# A minibinder at the surface of an arginine repressor

The target is the arginine repressor from Bacteroidales.

Target sequence: MRNKDSRLEAIKMVVSAQDISSQEELLRELKKVGFKLTQATLSRDLKQLKVAKATNASGKYVYVLPASPLYRRVSDTHLTASAVHQAGALSVKFSGNLAVVHTLPGHASHIAYDIDNKRFEEILGTLAGDDTIILVLAEGVSSELALRRLAEVIPDIQ

Starting binder sequence: NNEEEGMSEEELAEFLEFLAELAQELQYLEQYLEQNPDDEEAQFEFAMYLMLFEDMQEYMARQ

Structure prediction before any mutation:
Amino acid sequence: MRNKDSRLEAIKMVVSAQDISSQEELLRELKKVGFKLTQATLSRDLKQLKVAKATNASGKYVYVLPASPLYRRVSDTHLTASAVHQAGALSVKFSGNLAVVHTLPGHASHIAYDIDNKRFEEILGTLAGDDTIILVLAEGVSSELALRRLAEVIPDIQ
Amino acid sequence: NNEEEGMSEEELAEFLEFLAELAQELQYLEQYLEQNPDDEEAQFEFAMYLMLFEDMQEYMARQ
Repeated sequence: MRNKDSRLEAIKMVVSAQDISSQEELLRELKKVGFKLTQATLSRDLKQLKVAKATNASGKYVYVLPASPLYRRVSDTHLTASAVHQAGALSVKFSGNLAVVHTLPGHASHIAYDIDNKRFEEILGTLAGDDTIILVLAEGVSSELALRRLAEVIPDIQ
Repeated sequence: NNEEEGMSEEELAEFLEFLAELAQELQYLEQYLEQNPDDEEAQFEFAMYLMLFEDMQEYMARQ
């Protein structure tokens, strides 16, 4: 019997009371207080509440509400005009059949996911860390062809 | 292809739809900020939407 207003209030309560860093963690905590949401619903709710993330005193990157003193510190993470880059990838280097893509911190996994979803015949697979993607290229694929395929996902890649 | 740890087909469709909506809003804000680089309210909005976009991507990567 829970409505949207009760759900939004529960989100605010949980985010205010706890150091929560991920949507998976937030969904889990909401379930404990009686709210089961899809991830898509949670994301829409967080957008409506203008929830952001900021680094707290412990160094943890956690969800914060607009009323939080930490909210002003959100801008320090991603707000420069130079950081308005769409892909988050900085460079690529080639070694034999491997390509190494360097990314902004925290961007490697979503870029690798995007690359895998293209299902390029030239790219056998990817492995992502926090700021690094390793791609395995098919035999005989030139760096020029690989760059052309990567540019379909990451337009500014060099 | 195994959905034991992941979203249902309908949940995945909703997920991708909202992710596409965020991508469009981020693209608009990026273009706007190129012309208005000192607009602090737009900078905050971009950061909030980028945070949501990154969180959704992280969630997907863990499925």

All structures and binding changes described here are predictions of a computational model, not experimental observations.

## The second helix near target Q39

The first mutant changes the binder's E to A at position 11 and Y to V at position 59. Predicted affinity decreases, and the starting design remains the current lead. E11, in the first helix, rests against target T38, a contact that alanine loses. Y59, in the second helix, spans target E24, L27 and Q39, whereas the shorter valine reaches only Q39. Binder M51 and D55 also lose packing against target Y63 and Q23, respectively. Either substitution could be responsible.

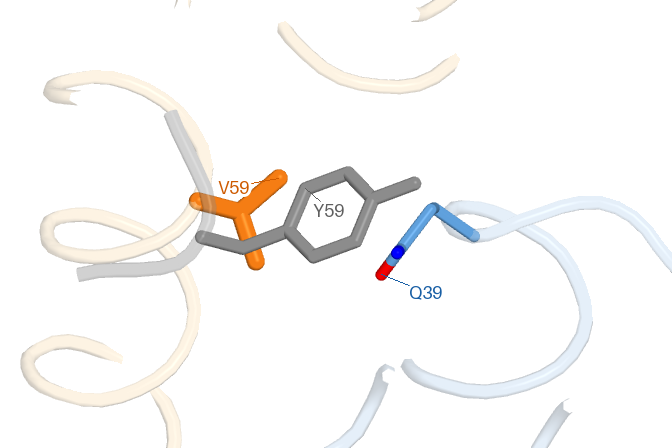
Y to V at position 59 near target Q39, with the old binder overlaid on the new pose, the old side chain gray, the new one orange and target residues blue. Only one of the repeated predictions is pictured each time, with dashes for its possible hydrogen bonds; some don't hold up in repeat predictions, and the text doesn't count them.

Changing M to S at position 56 is computed to be favorable, and this mutant becomes the current lead. Methionine, in the second helix, packs against target Q39 and S43. In a shifted pose, serine hydrogen-bonds to both and to target Q23. Binder Y59 also gains contact with Q23, while binder F18 leaves target K47. A small hydroxyl-bearing residue probably suits this cluster of polar groups better than a long, nonpolar one.

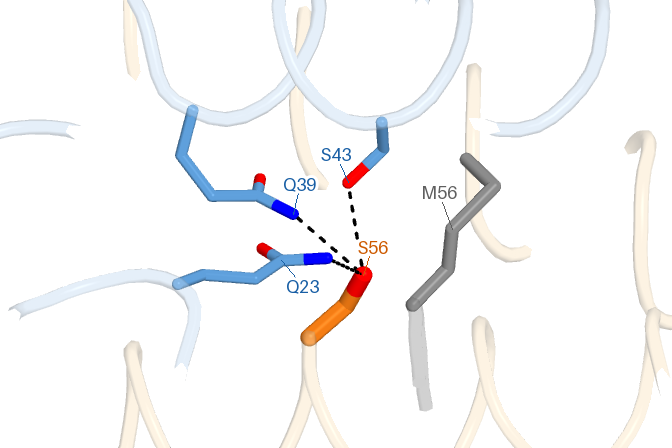
M to S at position 56, with target Q23, Q39 and S43.

## The flank toward target L104 and the binder's connecting loop

The next mutant combines E to M at position 25, L to F at position 50 and F to Y at position 53. Predicted binding is greatly reduced. Methionine cannot keep the salt bridge between first-helix E25 and target K47. On the second helix, positions 50 and 53 both leave target H110: F50 now meets target V84 and L104, and Y53 meets L104. As the pose moves, binder L22, F44 and M48 lose contacts too. The new aromatic packing apparently fails to make up for these losses.

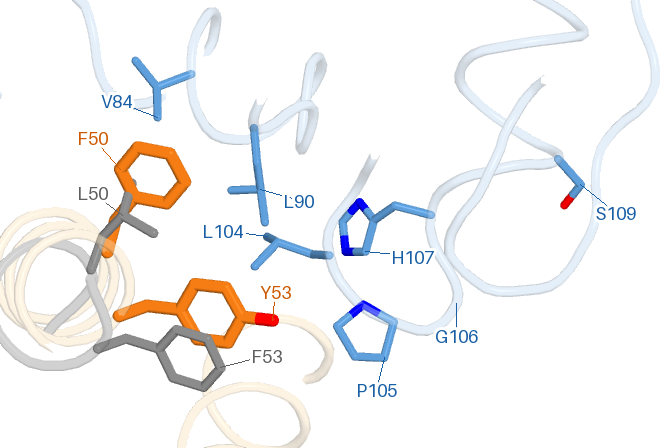
L to F at position 50 and F to Y at position 53, with target V84, L90, L104, P105, G106, H107 and S109.

With D to G at position 38, predicted binding is essentially unchanged, and the current lead stays. Neither residue at this loop position makes a stable contact with the target. The pose shifts and binder F44 loses target R72, seemingly at little cost.

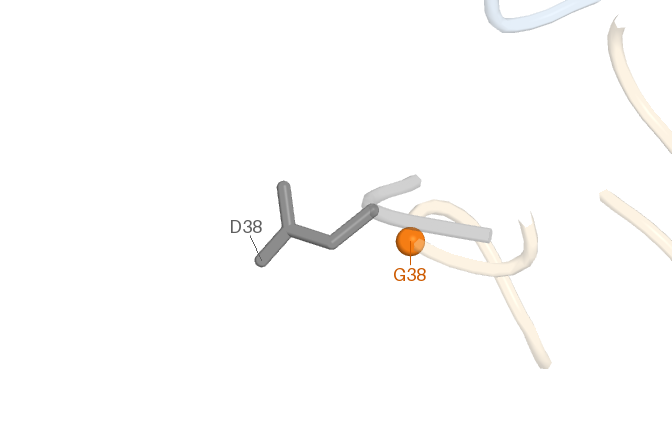
D to G at position 38, with no target residue close enough to be shown.

## The faces toward target S43 and V74

Predicted affinity increases when F to H at position 18 is paired with E to G at position 40, and both are carried forward. F18, in the first helix, lies against target S43 and R44. Histidine keeps that packing, adds target A40 and hydrogen-bonds to S43. Glycine gives up the contact of second-helix E40 with target V74. In the shifted pose, binder L22 and F44 lose target K47 and R72, respectively, and binder S56 loses its bond to target Q23. A ring that can both pack and hydrogen-bond is a plausible source of the gain, although glycine may share the credit.

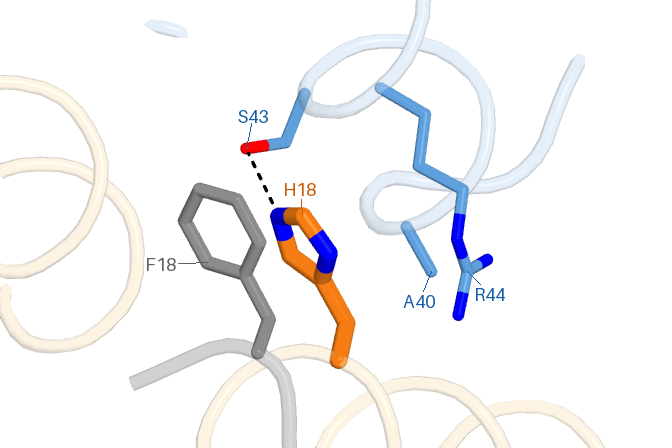
F to H at position 18, with target A40, S43 and R44.

## The edges of the interface

Substituting E to S at position 45 leaves predicted affinity about level, and the mutant is not kept. The pose moves, but neither side chain at this second-helix position engages the target steadily, so the charge appears dispensable.

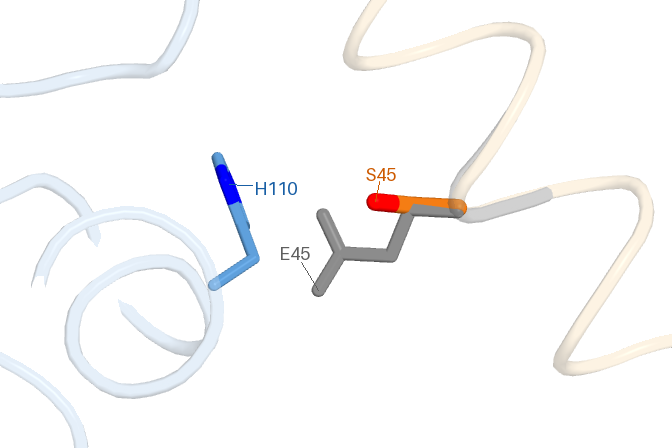
E to S at position 45 near target H110, with the old binder overlaid on the new pose.

G to S at position 6 is computed to be neutral and is not adopted. The position lies in the binder's N-terminal loop and has no lasting target contact with either residue. A shift in pose brings binder E14 against target A40, without evident benefit.

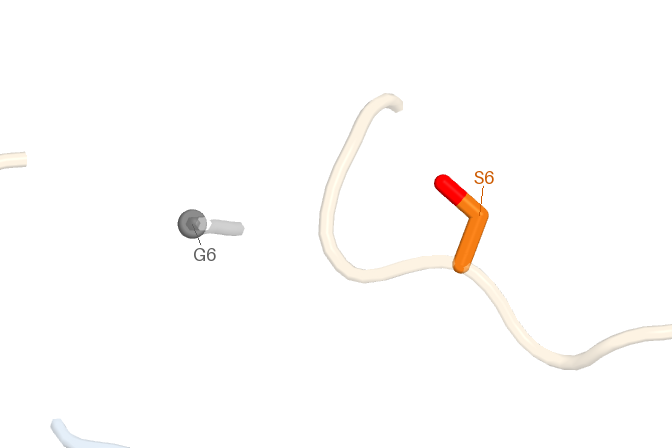
G to S at position 6, with the old binder overlaid on the new pose and no target residue near enough to draw.

Another mutant carries E to A at position 11, F to L at position 44 and F to R at position 53. It is computed to be unfavorable. Alanine again loses target T38, and arginine loses the packing of F53 on target S109. In the altered pose, second-helix L44 touches target Y71, V74 and S75, where phenylalanine touches only Y71. Wider contact at one position thus does not ensure a better design.

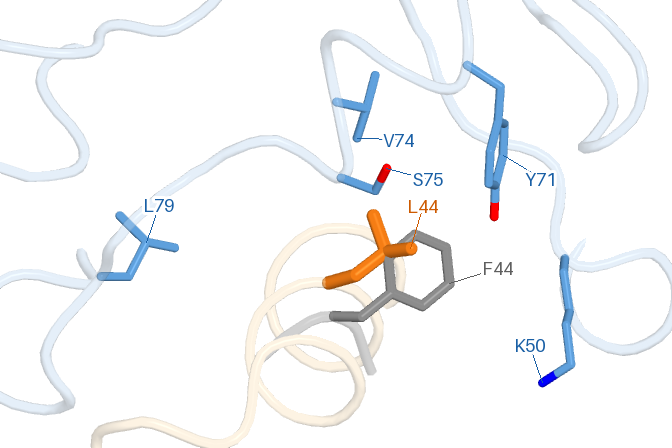
F to L at position 44, with target K50, Y71, V74, S75 and L79.

For F to L at position 53 together with E to M at position 54, predicted binding is unchanged, and the current lead stands. The contact of F53 with target S109 disappears, as does the faint one between E54 and target G106. This flank seems to contribute little, which suggests that losing S109 is not what harms the preceding mutant.

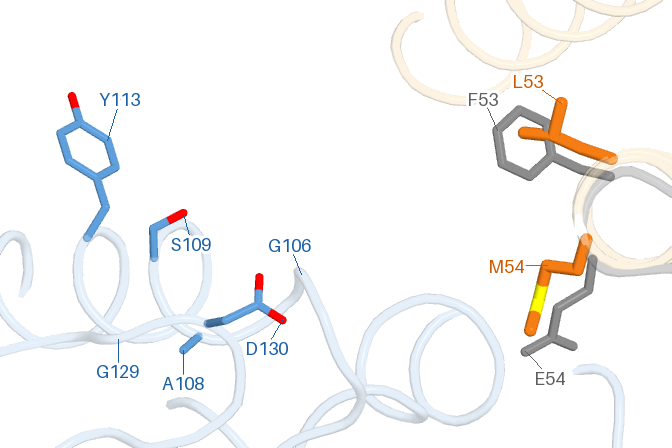
F to L at position 53 and E to M at position 54, with target G106, A108, S109, Y113, G129 and D130.

## Packing along the target helix from Q39 to K47

A mutant with H to F at position 18, E to A at position 30 and R to N at position 62 has reduced predicted binding. Phenylalanine still packs on target S43 and R44, but loses target A40 and the hydrogen bond to S43. Position 30 only grazes the target near V84 with either residue. Asparagine removes the salt bridge between R62, late in the second helix, and target E24. The shifted pose restores binder L22 to target K47 and the bond from binder S56 to target Q23. The result fits a preference for H18, though the lost salt bridge may also count.

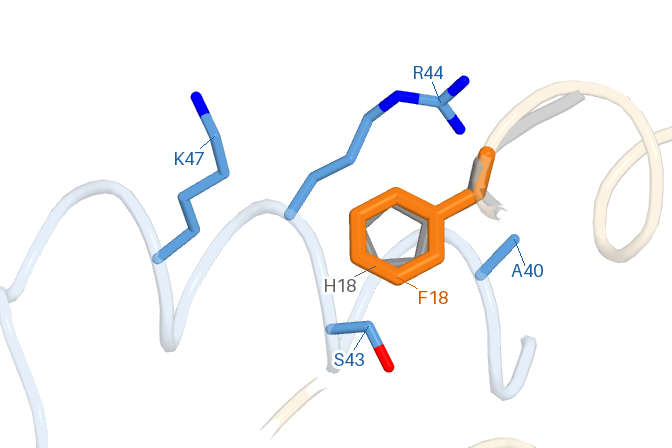
H to F at position 18, with target A40, S43, R44 and K47 and the old binder overlaid on the new pose.

When L to V at position 33 accompanies M to A at position 48, predicted affinity decreases. First-helix L33 rests on target V84, which valine no longer holds. Second-helix M48 lies against target K50, whereas alanine merely brushes target V51. Binder F15 gains packing on target Q39 as the pose adjusts, but the shortened side chains probably give up more than this returns.

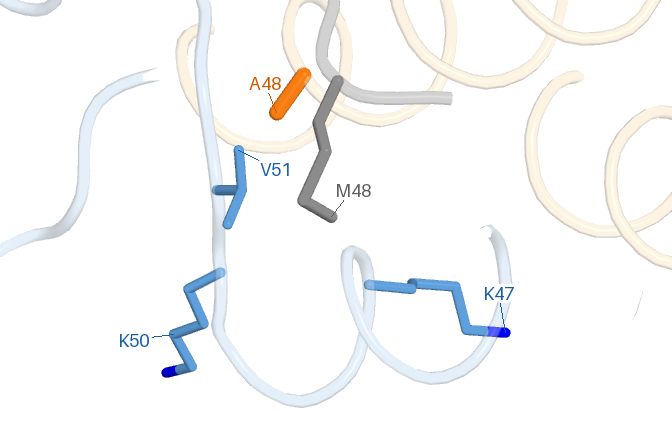
M to A at position 48, with target K47, K50 and V51.

The combination of M to I at position 7, L to A at position 52 and Y to L at position 59 is computed to be strongly unfavorable. The model cannot place this binder reliably, so its new contacts are unknown. In the current lead, loop residue M7 has no regular target partner, L52 packs against target L46 and K47, and Y59 covers target E24, L27 and Q39. Shrinking these second-helix residues together plausibly removes much of the interface's support.

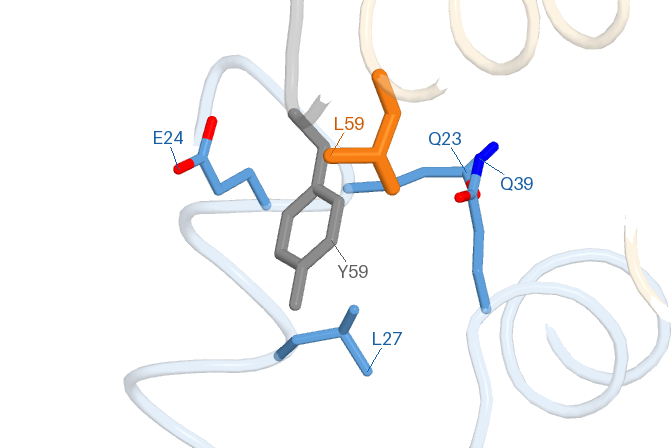
Y to L at position 59, with target Q23, E24, L27 and Q39.

## Polar side chains near target Q39 and K47

With N to H at position 1, F to S at position 15 and E to K at position 41, predicted binding is improved, and this mutant becomes the current lead. The terminal residue makes no steady target contact before or after. F15, in the first helix, only skims target Q39 and A40, whereas serine hydrogen-bonds to Q39. Second-helix K41 lightly touches target L79, where glutamate has no stable partner, and the new pose sets binder F44 against target H78. Trading a poorly engaged ring for a hydrogen bond is a likely explanation, but no mutant tests it alone.

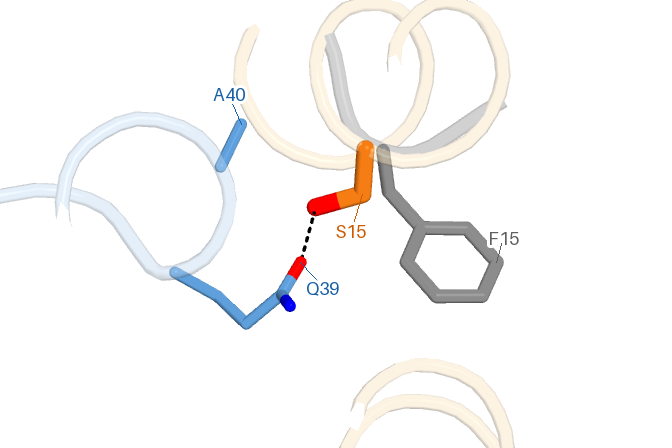
F to S at position 15, with target Q39 and A40.

Predicted affinity decreases with L to D at position 22 and Y to Q at position 49. First-helix L22 makes only glancing contact with target S43 and K47, and aspartate forms a salt bridge with K47. Second-helix position 49 packs on K47 as either tyrosine or glutamine. Binder S56 regains its bond to target Q23, while binder H18 loses packing on S43. The salt bridge may not repay the cost of stripping water from a charged group, or glutamine may cover the lysine less well than a ring does.

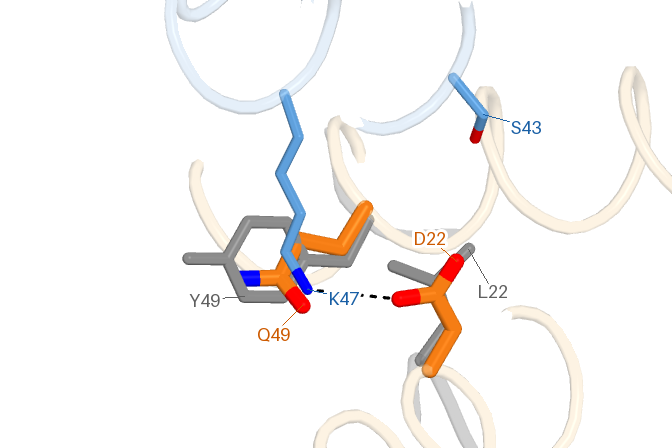
L to D at position 22 and Y to Q at position 49, with target S43 and K47.

## Side-chain size and polarity across the interface

Three substitutions come next: G to Y at position 40, M to Q at position 48 and Y to Q at position 59. Predicted affinity decreases sharply. Tyrosine loses glycine's slight contact with target H78 and L79. Q48 still packs on target K50 and hydrogen-bonds to the backbone of target V51. Q59 keeps target E24 and Q39, adds target Q23 and bonds to the E24 backbone, but loses target L27. The pose shifts, binder S56 bonds to Q23, and binder F44 leaves target A52 and H78. The added hydrogen bonds appear to be a poor exchange for nonpolar packing.

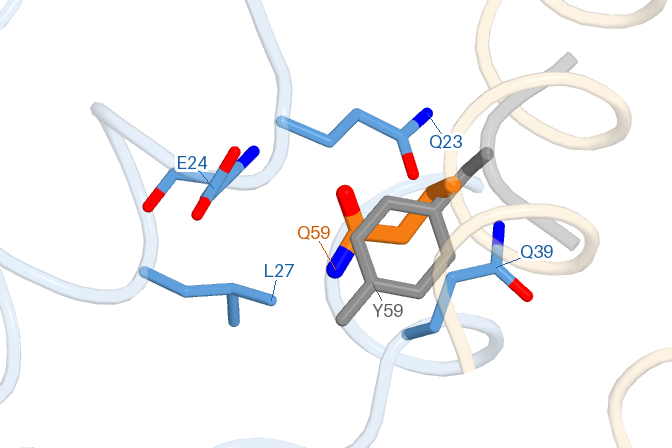
Y to Q at position 59, with target Q23, E24, L27 and Q39.

E to Q at position 17 makes no appreciable difference to predicted binding and is not retained. Both side chains at this first-helix position sit at the fringe of target R44, so the negative charge probably adds little despite the nearby arginine.

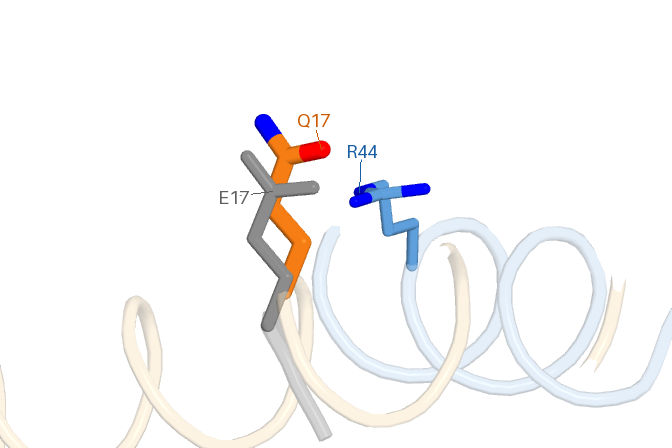
E to Q at position 17, with target R44.

Pairing G to A at position 40 with S to M at position 56 is computed to be highly unfavorable. The pose moves, and alanine grazes target H78 but no longer L79. Methionine packs on target Q39 and S43 and has a backbone hydrogen bond to Q39, but serine's hydroxyl is gone. This agrees with the earlier predicted gain from serine alone, although alanine may add to the loss.

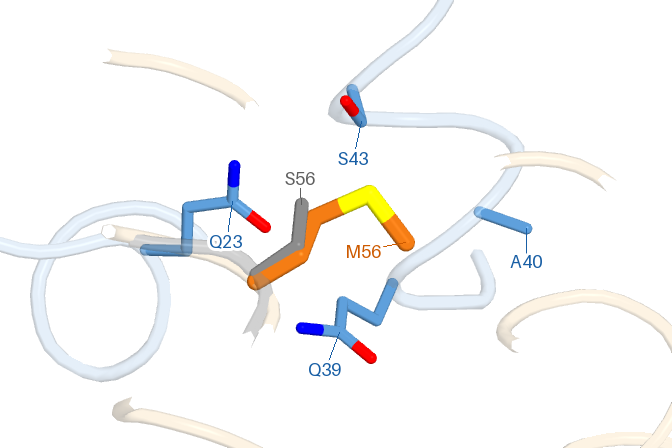
S to M at position 56, with target Q23, Q39, A40 and S43 and the old binder overlaid on the new pose.

## What the target asks of a binder

The best design carries H1, S15, H18, G40, K41 and S56. Its predicted binding is greatly improved over the start, and its interface is modelled with confidence.

Final binder sequence: HNEEEGMSEEELAESLEHLAELAQELQYLEQYLEQNPDDGKAQFEFAMYLMLFEDSQEYMARQ

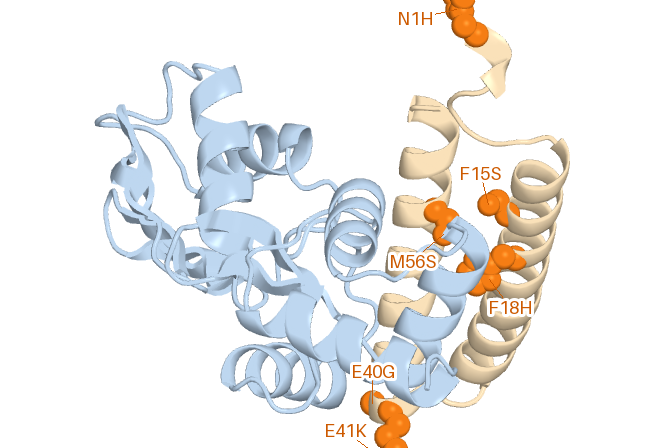
The final complex, with the target pale blue, the binder pale orange and side chains that differ from the start shown as orange spheres.

The predictions favor compact hydrogen-bonding side chains facing target Q39 and S43. Serine at binder position 56 has the clearest support, since it is tested alone. S15 and H18 fit the same pattern, but each arrives with other substitutions, as does G40.

Around these polar contacts, the predictions favor keeping large side chains that pack well: binder F44 against target A52, Y71, V74, S75 and H78; M48 against K50; Y49 against K47; L52 against L46 and K47; and Y59 across E24, L27 and Q39. Binder M51, never varied, covers target A52, K53 and Y63. Acidic residues complement the target's basic ones, with binder E21, E25 and D55 pairing with R44, K47 and K53, respectively, while binder E11 and E14 meet target T38.

The predictions argue against methionine at position 56 and, less directly, against shrinking the packing residues or making them polar, even for a new hydrogen bond or salt bridge. The substitutions tested at peripheral binder positions 6, 17, 38, 45 and 54 offer no computed advantage.